The target was S-adenosylmethionine decarboxylase proenzyme from Katanobacteria.

Target sequence (residues written without a prefix): MKIKKYHQIFDIDNCNKNIKDDQILRDTLQKIAAEVGTKVSEGPVNEECSPENSGYSGLCVVEHARVALQASGETNTIHADIFSFKEWDKEKILKLLLDTFSTKTSEVKNKEMWWG

Starting antibody Fv (heavy chain H: and light chain L:, each numbered sequentially): VH: EVQLVESGAEVKKPGSSVKVSCKASGYLSKNSVIHWVRQAPGQGLEWMGGIILLFDKTNYAQKFQGRVTITADESTSTAYMELSSLRSEDTAVYYCARSLLGQPSALDVWGQGTTVTVSS VL: QSALTQPASVSGSLGQSVTISCTGTSSDIGGDNFVSWYQQHPGKAPNLMIYETDRASGVSNRFSGSKSGNTASLTISGLQAEDEADYYCSSTGGFSNPVFGGGTKLTVL

All structures and outcomes here were computed from models of the interface, not measured.

## Candidate 1: L:F34H and L:G93Q

Two swaps came together, L:F34H in CDR-L1 and L:G93Q in CDR-L3. L:F34 had rested against D99, and the backbone of L:G93 had hydrogen-bonded to K95, both on a target helix.

The pair came out ahead of the start in the prediction and became the reference, the design on which further swaps were built and judged. L:H34 hydrogen-bonded to D99, L:Q93 only grazed K95, and H:N31 lost a hydrogen bond to E107. A polar histidine plausibly suited the acidic D99 better than a phenyl ring did, although this comparison alone could not separate the swaps.

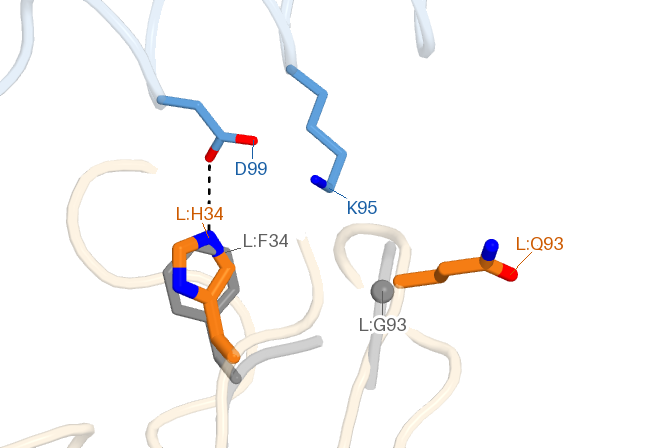
L:F34H and L:G93Q beside K95 and D99, with old side chains gray, new ones orange and target residues blue. Dashes in these pictures mark polar contacts in a single prediction; the description keeps to bonds found in a majority of the models.

## Candidate 2: H:L101F

H:L101F enlarged a CDR-H3 leucine that had lightly touched L94, L98 and V108. The swap was predicted to diminish binding and was dropped.

The phenylalanine lay against E91, L94 and K95 in a shifted pose. H:Y27 and H:K30 gained hydrogen bonds to E107, but H:N31 lost its contact with E107 and its bond to the V108 backbone, and H:Q103 left K104. Making room for the ring apparently cost more than the new contacts returned.

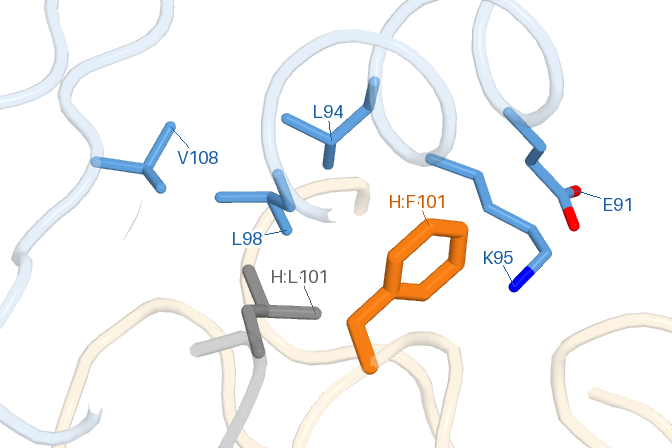
H:L101F with target residues E91, L94, K95, L98 and V108.

## Candidate 3: L:G94K

In CDR-L3, L:G94K replaced a glycine that had just brushed K95. This candidate came out far behind in the prediction, leaving the reference unchanged.

No reliable binding pose emerged. A positive charge beside K95 may have been repelled, or the loop may have needed glycine's small size and backbone freedom.

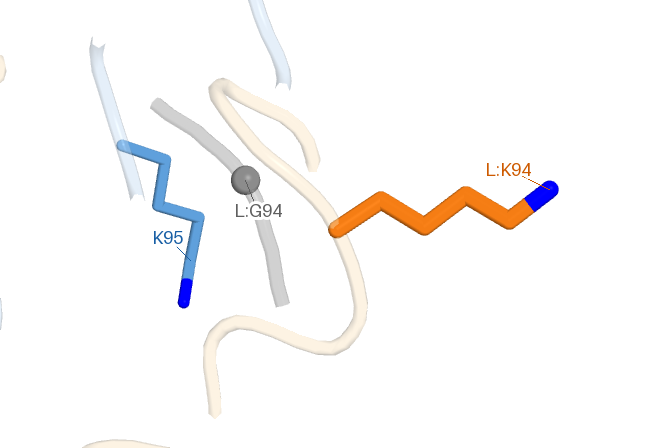
L:G94K near K95, with the variant laid onto the reference pose.

## Candidate 4: L:Q93G

L:Q93G returned this CDR-L3 position to glycine, removing a glutamine that had scarcely reached K95. The reversal was predicted to boost binding, and it became the reference.

The backbone hydrogen bond to K95 reappeared, probably because glycine let the loop adopt the necessary shape. The design now differed from the start only by L:F34H, which isolated the histidine as a favorable swap.

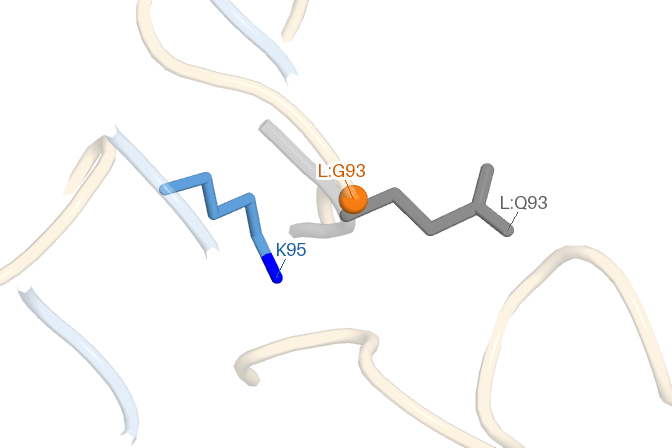
L:Q93G next to target residue K95.

## Candidate 5: H:N31V

H:N31 in CDR-H1 had sat against E107 and V108 and hydrogen-bonded to the backbone of V108, in a target strand. With H:N31V, predicted binding diminished sharply, and the asparagine was kept.

The variant could not be placed with confidence. Valine's side chain cannot form hydrogen bonds, so the swap likely removed an anchor to the strand.

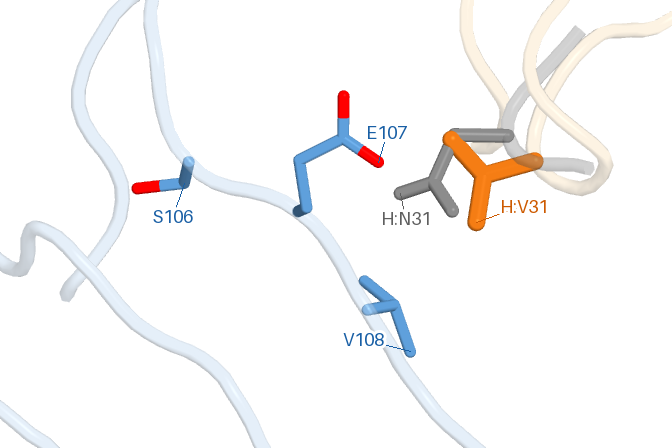
H:N31V overlaid on the reference pose, near S106, E107 and V108.

## Candidate 6: H:F55K

H:F55K changed a CDR-H2 ring that had nestled among F10, K90, E91 and L94. The prediction put this candidate far behind the reference, and it was set aside.

Modelling gave no dependable pose. The phenylalanine had bridged a strand and a helix, covering nonpolar side chains and probably the hydrocarbon stems of K90 and E91. A flexible, charged lysine was presumably a poor filler for that space, even with the acidic E91 nearby.

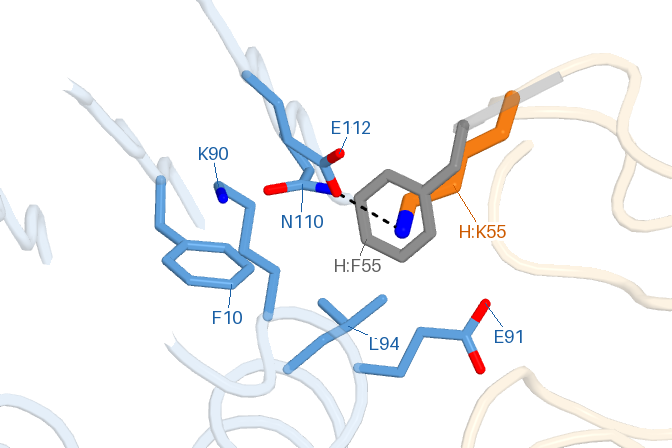
H:F55K among F10, K90, E91, L94, N110 and E112.

## Candidate 7: H:S29K

The CDR-H1 swap H:S29K lengthened a serine that had made only glancing contact with E107. It was predicted to diminish binding greatly and was not carried forward.

The lysine hydrogen-bonded to the backbone of K104 and S106 in a target loop, and the pose moved. H:Y27 gained a bond to E107 and H:Q103 to D99, while the bonds from H:N31 to V108 and from L:D32 to K95 disappeared. As in candidate 2, new contacts seemed not to make up for displaced ones.

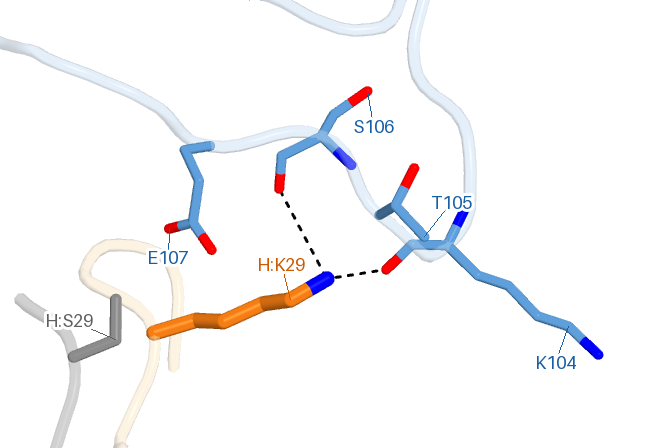
H:S29K alongside K104, T105, S106 and E107.

## Candidate 8: L:D32N

L:D32N removed the charge from a CDR-L1 residue whose backbone had hydrogen-bonded to K95. The candidate came out about level in the prediction, so the reference stayed.

L:N32 made the same bond. Because that contact ran through the main chain, a side chain of similar shape could apparently serve with or without the charge.

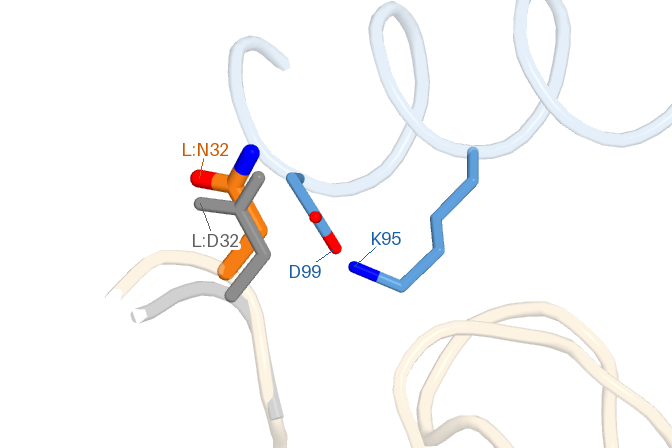
L:D32N with target residues K95 and D99.

## Candidate 9: H:S29E

H:S29E put a glutamate in place of the CDR-H1 serine at the fringe of E107. This variant fell far behind in the prediction and was discarded.

Its pose was uncertain. Repulsion from E107 was possible, but lysine had also fared badly here, so the simpler inference was that the position suited a small residue better than a long one of either charge.

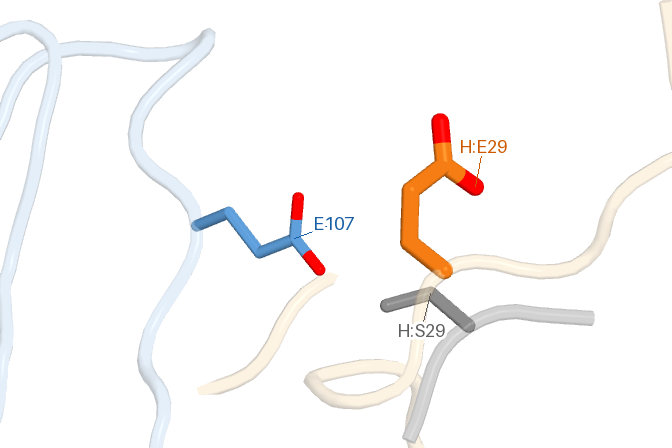
H:S29E near target residue E107.

## Candidate 10: H:K57R

H:K57 in CDR-H2 had leaned on the helical residue E91 and formed a salt bridge with it. H:K57R was predicted to diminish binding by a wide margin, and the lysine remained.

Arginine kept both the packing and the salt bridge, so the contacts did not explain the loss. Its broader charged group may have fitted less well, a reminder that preserving charge need not preserve fit.

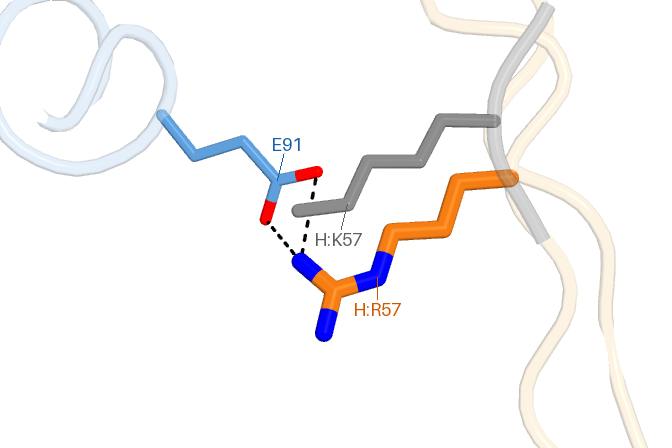
H:K57R beside target residue E91.

## Candidate 11: H:L54E

H:L54E altered a CDR-H2 leucine that had lain across the strand residues V108 and N110. In the prediction it finished far behind, and the reference held.

No trustworthy pose was found. Burying a carboxylate against V108 would mean stripping away its water with no countercharge in return, which likely made glutamate a poor substitute for leucine.

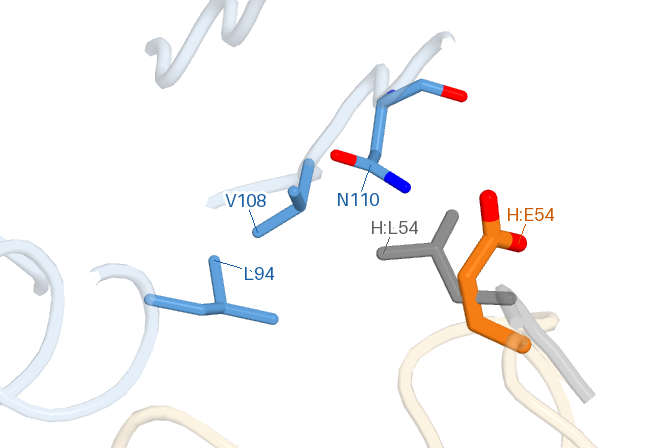
H:L54E with target residues L94, V108 and N110.

## Candidate 12: L:D54L

L:D54L replaced a CDR-L2 aspartate that had made no consistent contact with the target. Predicted binding diminished steeply, and the swap was rejected.

The leucine had no regular partner on the target either, so direct contacts offered no explanation. An indirect effect on the shape of the antibody's loops was one possibility.

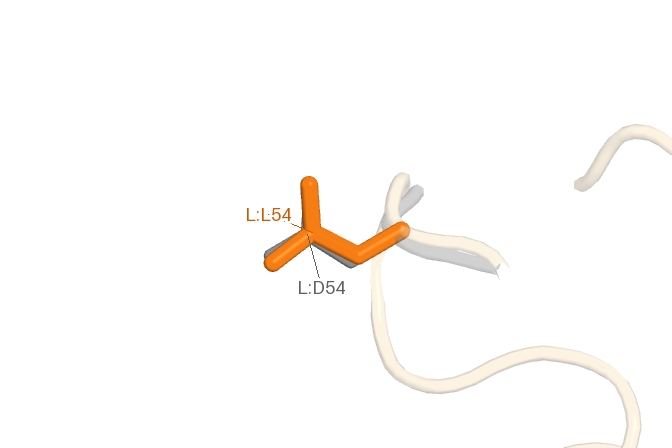
L:D54L with the old binder laid onto the new pose and no target residue close enough to draw.

## Candidate 13: H:Y27K

H:Y27K exchanged a CDR-H1 tyrosine that had no lasting target contact in the reference. Predicted binding was essentially unchanged, and the tyrosine was retained.

The lysine likewise formed no stable contact. H:Y27 had engaged E107 in the shifted poses of candidates 2 and 7, but in the reference pose it probably contributed little.

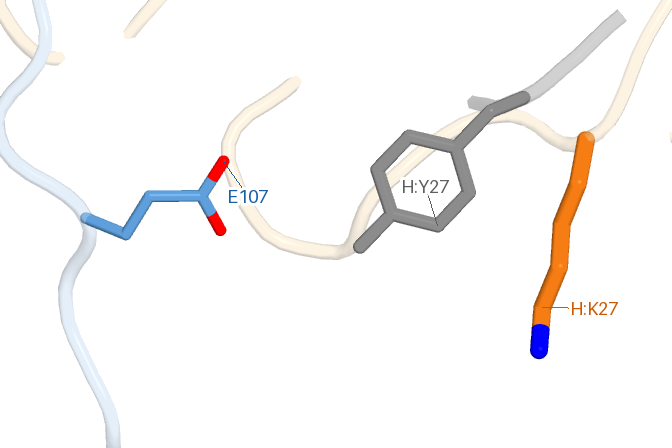
H:Y27K shown with target residue E107.

## Candidate 14: H:F55Y and L:F95M

This candidate combined H:F55Y in CDR-H2 with L:F95M in CDR-L3. H:F55 had contacted F10, K90, E91 and L94, while L:F95 had covered E91, L94, K95 and L98 along the helix. Together the swaps came out far behind in the prediction, and neither was kept.

The complex could not be modelled reliably. Tyrosine's hydroxyl may have been hard to bury, or methionine may have lacked the flat surface of a ring, but the loss could not be assigned to either swap.

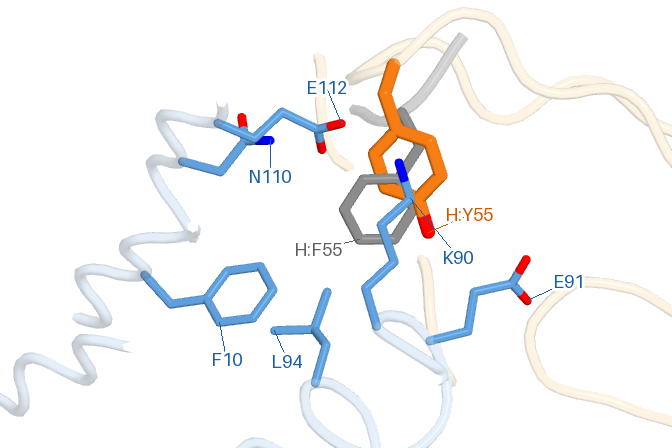
H:F55Y laid onto the reference pose, among F10, K90, E91, L94, N110 and E112.

## Candidate 15: L:F95W

L:F95W enlarged the CDR-L3 ring that had rested on E91, L94, K95 and L98. It came out behind in the prediction, so phenylalanine stayed.

Tryptophan touched the same residues, leaving the cause unclear. Its extra bulk reached no new partner and may have sat less comfortably against the helix.

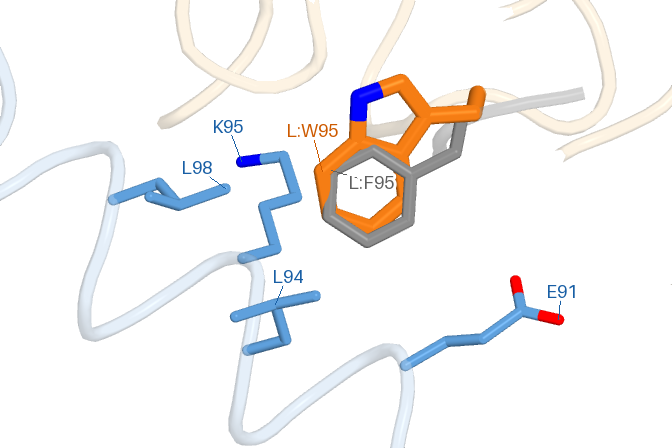
L:F95W against E91, L94, K95 and L98.

## Candidate 16: H:G102P

In CDR-H3, H:G102P replaced a glycine that had skimmed L98 and S102. The swap was predicted to boost binding and was carried into the reference.

Proline pressed against L98, S102 and K104, where the target helix gives way to a loop. Elsewhere, H:N59 gained a hydrogen bond to E91, while H:N31 lost its packing against E107 and L:F95 its packing against L98. The proline ring likely supplied missing nonpolar surface and may also have stiffened CDR-H3.

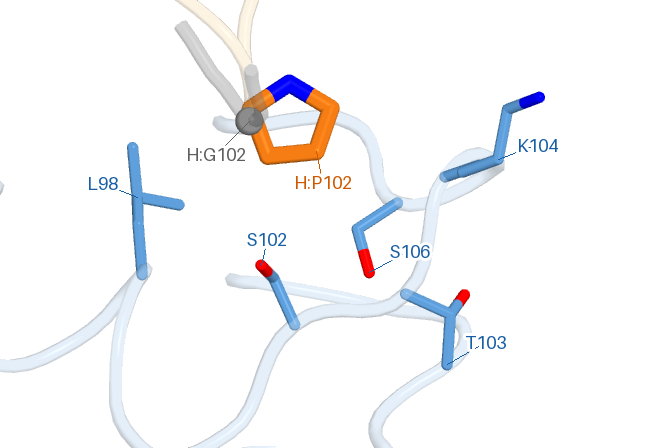
H:G102P with L98, S102, T103, K104 and S106.

## What the predictions favored

The best design overall was candidate 16: VH: EVQLVESGAEVKKPGSSVKVSCKASGYLSKNSVIHWVRQAPGQGLEWMGGIILLFDKTNYAQKFQGRVTITADESTSTAYMELSSLRSEDTAVYYCARSLLPQPSALDVWGQGTTVTVSS VL: QSALTQPASVSGSLGQSVTISCTGTSSDIGGDNHVSWYQQHPGKAPNLMIYETDRASGVSNRFSGSKSGNTASLTISGLQAEDEADYYCSSTGGFSNPVFGGGTKLTVL

It differed from the start by L:F34H and H:G102P and came out far ahead of it in the prediction, with a confidently modelled interface.

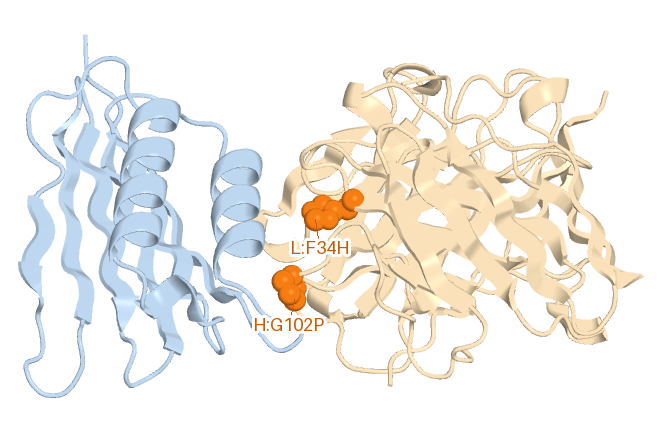
The whole final complex, with the target pale blue, the binder pale orange and the side chains that differ from the start as orange spheres.

The predictions favored a closely fitted nonpolar core spanning the target's helix and neighboring strands. Phenylalanine suited H:F55, against F10 and L94, and L:F95, along the helix. H:L54 and H:L101 laid leucines against V108, H:I52 rested on E91, and H:P102 added a compact ring beside L98.

Around that core, they favored specific polar partners. E91 paired with the lysine H:K57 and the amide of H:N59, K95 and D99 hydrogen-bonded to the histidine L:H34, and the V108 backbone bonded to the asparagine H:N31. Small residues were preferred at H:S29, L:G93 and L:G94, whereas L:D32 and H:Y27 each tolerated the swap tried.

The predictions disfavored the charged replacements tried at H:L54 and H:F55, extra bulk at H:L101 and L:F95, arginine in place of H:K57, and leucine in place of L:D54, although it lay outside the interface. They also went against variants that gained contacts while giving up the bond from H:N31 to the target strand.